Designing a minibinder for a bacterial TetR family regulator

The target is a bacterial TetR family transcriptional regulator.

Target sequence: MTASTAGADADTTPPGWRRVDPPELSPILQAALEAFYDNGFHGTSVRQIAAKVGVTVPALYYHHKSKEGILLALLEYSTGDVLARAHAARAAAAGDPVTELANVIESIVLVMTGRVRLAAVEGEIRYASSENRLRYRVFRKGIEDLVLDIVQTGTATGVMHVSDVAETTRAVLAMCQSIPRWFHDDGPLTPQLVAEKYVDIALHTVGSLPRADSD

Starting binder sequence: RRYSRQEVIDDFHRLQKRAAKAKTLEEALRLIRRFGRKHPANGEFAAGLVGYFTFRVRKRFRRRAQ

Backbone model:
Amino acid sequence: MTASTAGADADTTPPGWRRVDPPELSPILQAALEAFYDNGFHGTSVRQIAAKVGVTVPALYYHHKSKEGILLALLEYSTGDVLARAHAARAAAAGDPVTELANVIESIVLVMTGRVRLAAVEGEIRYASSENRLRYRVFRKGIEDLVLDIVQTGTATGVMHVSDVAETTRAVLAMCQSIPRWFHDDGPLTPQLVAEKYVDIALHTVGSLPRADSD
Amino acid sequence: RRYSRQEVIDDFHRLQKRAAKAKTLEEALRLIRRFGRKHPANGEFAAGLVGYFTFRVRKRFRRRAQ
């Protein structure tokens, strides 16, 4: 169902980056996610994860070499998916920086509201080794660089107006990443409505015209 | 052939290690295309990683070519 008032052909089938399916996690990863979310990284043991799945600890170690490796697998899944979706969202805008930013922010917000638990455990990465933090940061830096490039281009072409592109990028991403701290499924805001609101905030923040659906 | 998301991510890290050793843009792009061909059943996810890494290696080699 299209919300556009002019020619609705493009919105009859939403693109994949606008659909947020449940994550496809192995039983071990799903159990680990629940344990890390409920008890934190340090409050969770490999034995507890194995027990929750119903496998032996050696069987778990066949798949994952450590608790830290399990956490890294979860976070790479989450941030890698966000990166892939953000890139697809940008590509759909056909080179228009304002539409690129709107699409990318929408894609991020939809994941943050649609996979709240997975997004919420991201902070646990600070307990990982420097090597594993760097591995995780490939995807996170990719997301940051994507948004930075859009804002730089928009500012250079005059459709955005920011004095500090790096700090503005950081601020826009930080507000999206905070969503799991307050969002709940049965609240008054749908993921789509949150995305609309956050897109509007992001566009105002970069000194661009807001998307005009209010008239 | 279908791979799990974890397998695709692990392959992507291997791609990054190999591409770090690439001496030319063309060599890096060939590695990226091979990665993309290996994961056709992973659709948009694999395509997104291909797109991102293509952007990254082009930026890298632009800095070297000054």

All structures and changes in binding described here are computed predictions, not measurements.

What happens when the starting binder, the first baseline, receives F45L? The mutation is expected to reduce affinity greatly. F45, in the binder's third helix, lies against target G80 and D81. Glycine has no side chain, so it leaves room for a broad ring to rest close to the target helix, a fit that leucine may be unable to copy. The variant has no reliable predicted pose, and F45 stays.

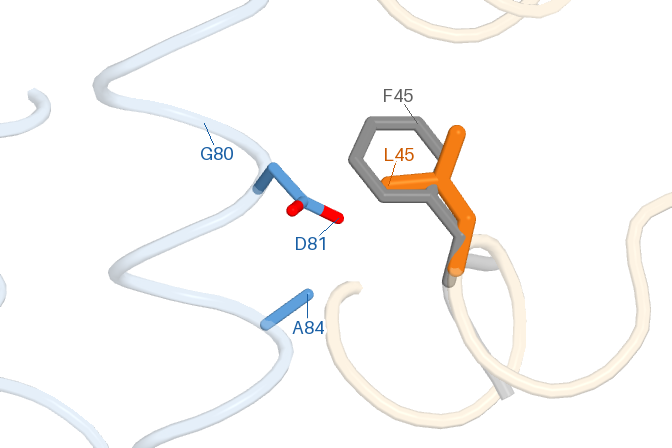
Binder F45L is shown with target G80, D81 and A84, with the old side chain in gray, the new one in orange and target residues in blue, as in all the close-ups. Only one of the repeated predictions is pictured each time, with dashes for its possible hydrogen bonds; some don't hold up in repeat predictions, and the text doesn't count them.

How does G48M, about a turn further along the same helix, affect the design? It is computed to be unfavorable. Binder G48 only grazes target A84 and H87, and with methionine there the model finds no convincing placement for the binder. A long side chain may crowd a spot where the helices come close, so glycine is kept.

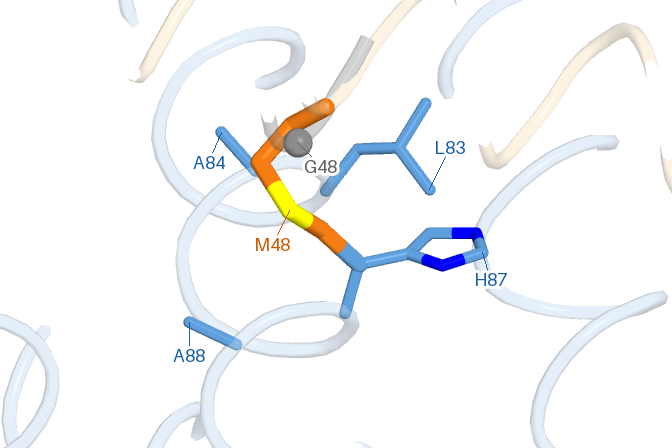
Binder G48M is shown with target L83, A84, H87 and A88.

What does F55N do to the third helix's contact with the target? By the model, this variant is far less likely to bind. Binder F55 rests against target D149, while the N55 variant cannot be positioned with confidence. Asparagine can hydrogen-bond to aspartate, but here the ring's broad packing surface seems to matter more. The baseline is unchanged.

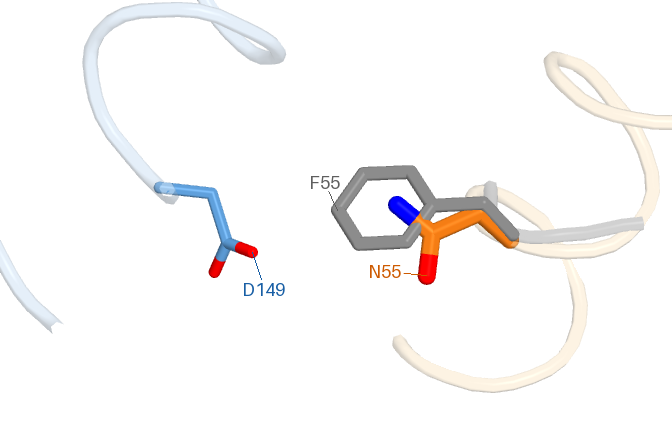
Binder F55N is shown near target D149, with the variant laid onto the earlier design's pose.

What follows from Q16R in the binder's first helix? This mutation is expected to enhance affinity. Q16 makes only glancing contact with target V138, whereas R16 packs against it, plausibly using the long hydrocarbon stretch that precedes arginine's charged tip. Elsewhere, binder R56 gains a salt bridge with target D145. Either change could contribute, and the variant becomes the baseline.

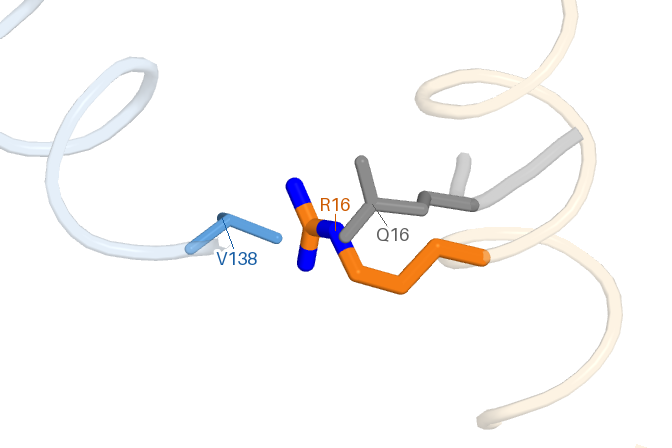
Binder Q16R is shown with target V138.

How does the pair F55L/R56G compare with this baseline? It is expected to hurt considerably. Binder L55 still packs against target D149 and also reaches L146, and binder F12 gains contact with target V138. However, G56 cannot keep the salt bridge with target D145, and binder K59 loses its own with D149. Lost charge pairing, the missing ring and glycine's tendency to loosen a helix are all possible causes, which this variant cannot separate. Neither mutation is kept.

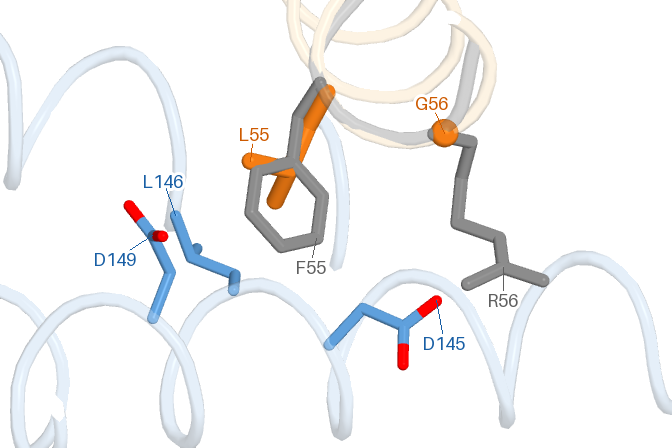
Binder F55L/R56G is shown with target D145, L146 and D149, with the old binder laid onto the new pose.

What is the effect of H13F in the first helix? The change is computed to be favorable. Binder H13 hydrogen-bonds to target E76 and packs against R135, V138 and F139. F13 gives up the hydrogen bond but keeps the packing, and a nonpolar ring probably suits this patch of valine, phenylalanine and arginine stem better. Binder D10 also no longer sits near the like charge of E76, binder I9 loses contact with E76, and binder F55 gains contact with target H87. H13F joins Q16R in the baseline.

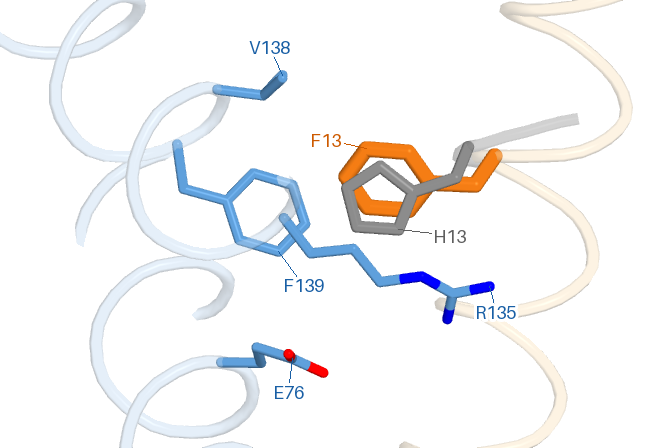
Binder H13F is shown with target E76, R135, V138 and F139.

What about placing an aromatic ring earlier in that helix, with R5F? Affinity is expected to fall. Binder R5 packs against target Y77 and forms a salt bridge with D81. F5 keeps the contact with Y77 and adds one with target E24, but it has no charge to offer D81. Binder I9 regains contact with target E76, while binder F45 loses contact with target A84. The lost salt bridge is a likely cost, and R5 remains.

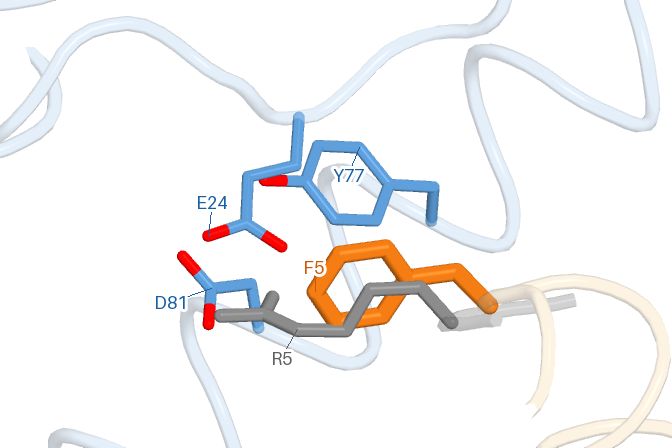
Binder R5F is shown with target E24, Y77 and D81.

How do R5F/F45L behave together? The double variant is less likely to bind than the baseline, by the model. Binder F5 now lies against target E76 and Y77, again without the salt bridge to D81. L45 only brushes target G80, D81 and A84, where F45 packs firmly. Both positions appear to lose a grip near D81, though their shares of the penalty are unclear. The pair is set aside.

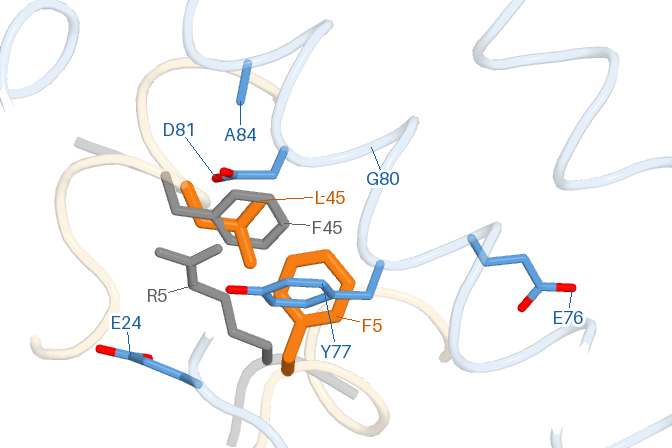
Binder R5F/F45L is shown with target E24, E76, Y77, G80, D81 and A84.

What comes of E44V in the binder's third helix? Predicted affinity is essentially unchanged. Binder E44 packs against G16 in a target loop, and V44 keeps that contact while adding one with target R85. The extra packing might be offset by removing a negative charge near that arginine, but the contacts do not settle this. The baseline keeps E44.

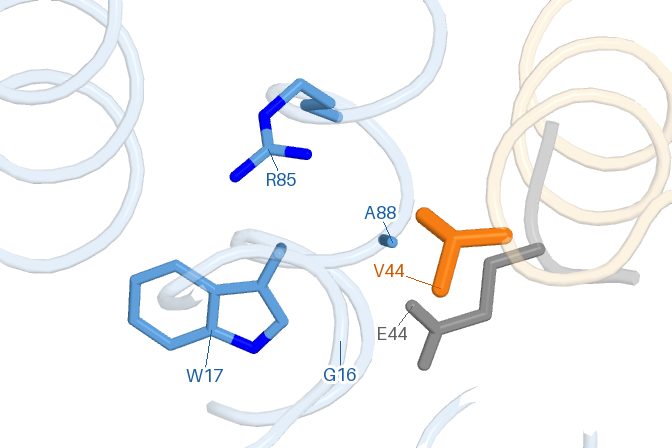
Binder E44V is shown with target G16, W17, R85 and A88.

How does F45L fare on its own, now that the baseline carries H13F/Q16R? It is expected to hurt. Leucine makes only faint contact with target G80, D81 and A84, the surface that binder F45 covers. Binder R5 gains a salt bridge with target E24, and binder G51 gains a backbone hydrogen bond with target H87, but these apparently do not make up for the weaker packing. F45 is retained.

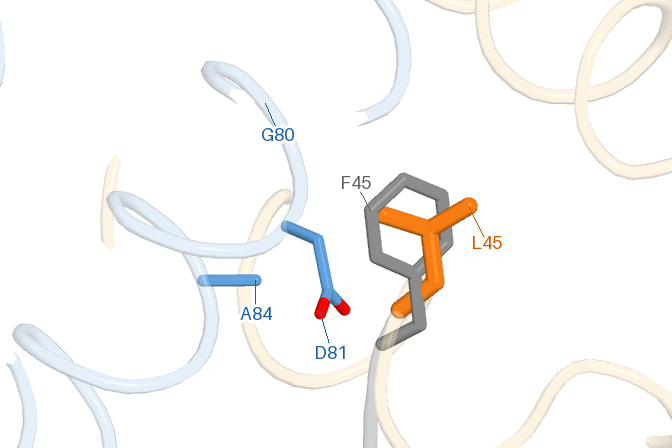
Binder F45L is shown with target G80, D81 and A84.

What if that position holds a polar ring instead, through F45H? The mutation is computed to be strongly unfavorable. Binder H45 hydrogen-bonds to target D81 and packs against A84, but it no longer covers G80, and the binder's pose shifts. Binder R5 gains packing and a backbone hydrogen bond with target E24, yet approaches the like charge of R85. In the first helix, I9 loses target F139, while D10 loses its salt bridge with target R135 and F13 its packing there.

Taken with the leucine variants, this suggests that position 45 needs a side chain that is both broad and nonpolar. The baseline stands.

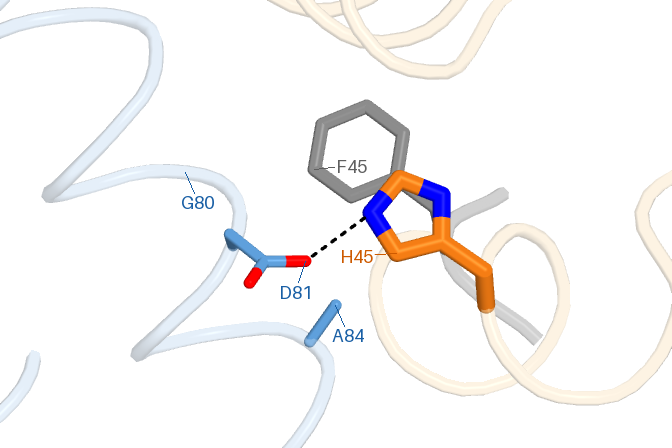
Binder F45H is shown with target G80, D81 and A84.

What results from combining P40R/E44V? This pair is expected to enhance affinity, and both mutations enter the baseline. Binder V44 packs against target G16 and R85, as it does when introduced alone. Position 40, in a binder loop, makes no lasting contact with the target as either proline or arginine.

Since E44V alone is about neutral, the gain seems to require P40R, either by itself or in partnership with V44. The contacts do not explain it, though a change in loop shape or overall charge is conceivable.

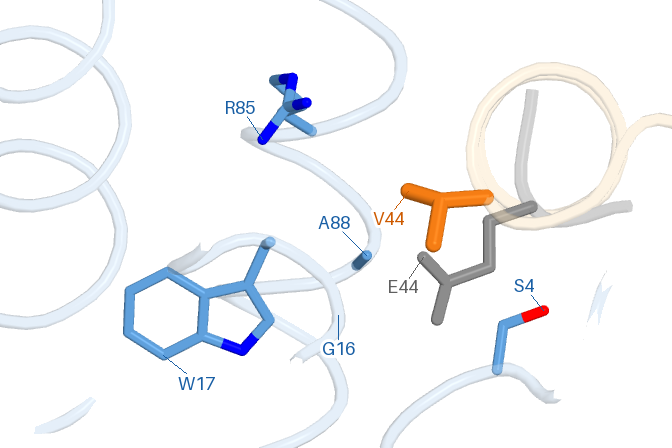
The E44V mutation of the binder's P40R/E44V variant is shown with target S4, G16, W17, R85 and A88.

With valine now beside it, what does F45L do? A large loss of affinity is expected. Binder F45 packs against target G80, D81 and A84, while L45 just skims G80 and A84 and no longer meets D81. Leucine is disfavored in every background tried, which suggests that hydrophobicity without the ring's size and shape is not enough. F45 stays in place.

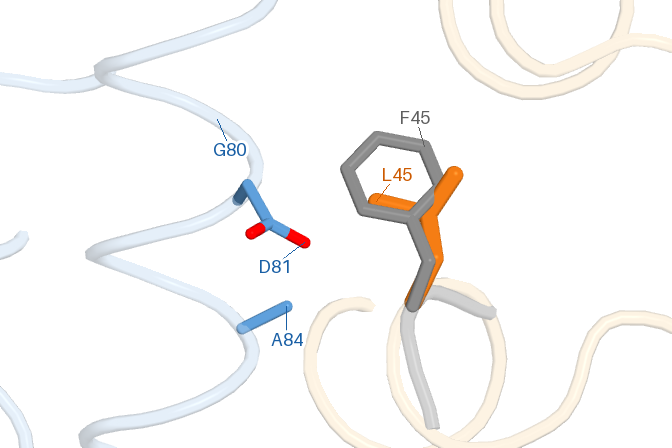
Binder F45L is shown with target G80, D81 and A84.

How does the first helix respond to F13V? The variant is much less likely to bind, according to the model, which yields no dependable pose. Binder F13 spans target R135, V138 and F139. Valine is also nonpolar, but it is probably too short to bridge this patch, which both histidine and phenylalanine reach with their rings. The baseline keeps F13.

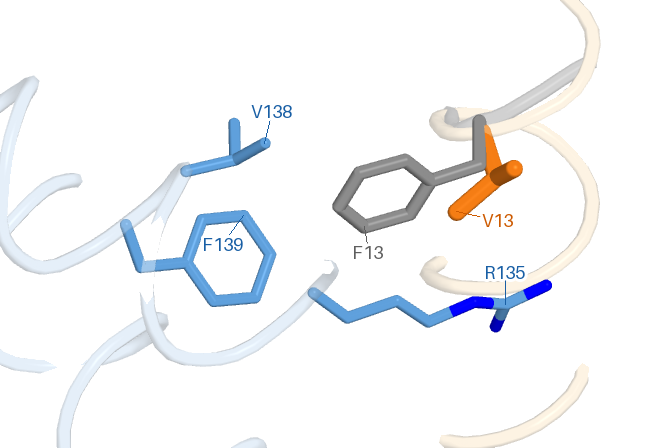
Binder F13V is shown with target R135, V138 and F139, with the variant laid onto the earlier design's pose.

What does R2K change in the loop at the binder's N-terminus? It is computed to be roughly neutral. Binder R2 forms a salt bridge with target E24, and K2 does the same, so either positive side chain seems able to serve. With no predicted advantage to the swap, R2 remains.

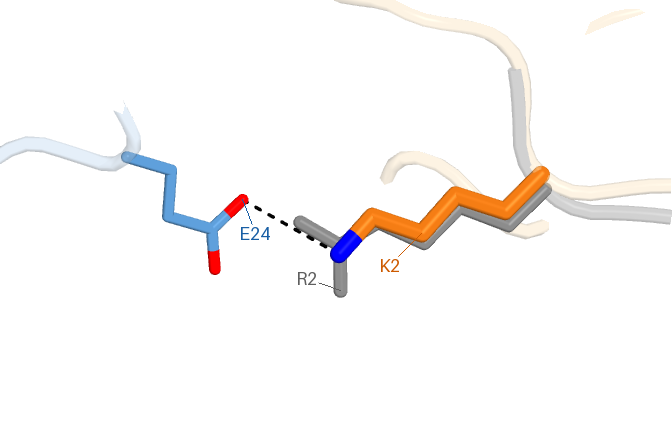
Binder R2K is shown with target E24.

What is the consequence of A46G in the third helix? It is expected neither to help nor to hurt appreciably. Although position 46 is next to binder F45, neither alanine nor glycine there keeps any contact with the target, which probably explains the indifference. A46 is kept.

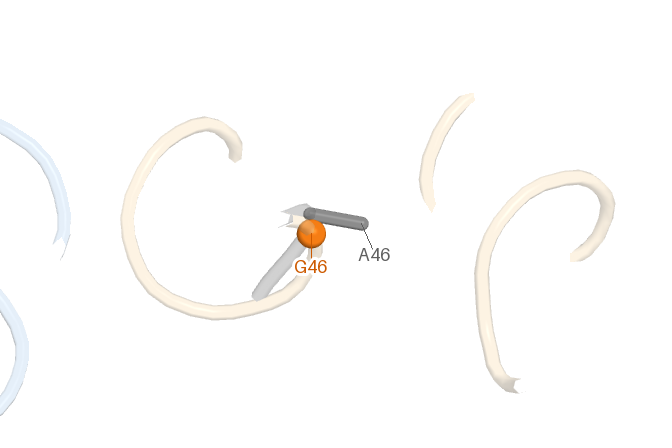
Binder A46G is shown, with no target residue close enough to be drawn.

The best design overall carries H13F/Q16R/P40R/E44V. It is predicted to be far more likely to bind than the starting design, and its interface is modelled with confidence.

Final binder sequence: RRYSRQEVIDDFFRLRKRAAKAKTLEEALRLIRRFGRKHRANGVFAAGLVGYFTFRVRKRFRRRAQ

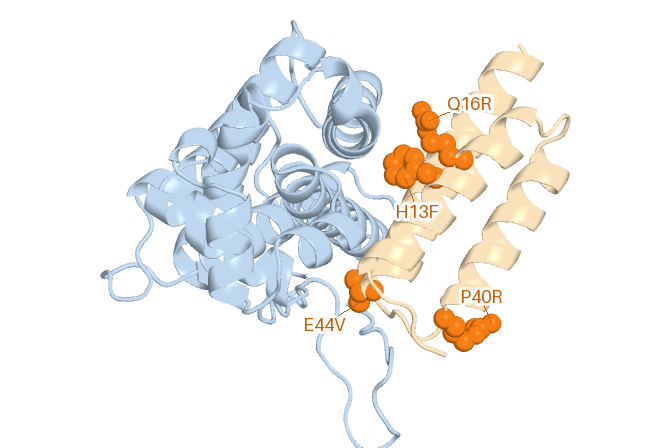
The whole final complex is shown with the target in pale blue, the binder in pale orange and the side chains that differ from the start as orange spheres.

For this target, the predictions favor aromatic packing from the binder's first and third helices, supported by complementary charges. Binder position 13 does best with phenylalanine over target R135, V138 and F139, with I9 and F12 also against F139 and the long side chain of R16 against V138. Position 45 favors phenylalanine over target G80, D81 and A84, and position 55 favors it beside target H87 and D149. Binder L49 on target A84, and Y52 on L83, H87 and G142, complete this surface, though neither is varied here.

Around that packing, the modelled interface pairs binder R5 with target D81, binder R56 with target D145 and binder D10 with target R135. Position 2 accepts arginine or lysine opposite target E24, position 46 tolerates alanine or glycine, and R40 with V44 is favored for reasons that remain uncertain. The predictions argue against smaller or more polar replacements for the rings at 13, 45 and 55, a bulky methionine at 48, trading the charge at 5 for a ring, and removing F55 and R56 together.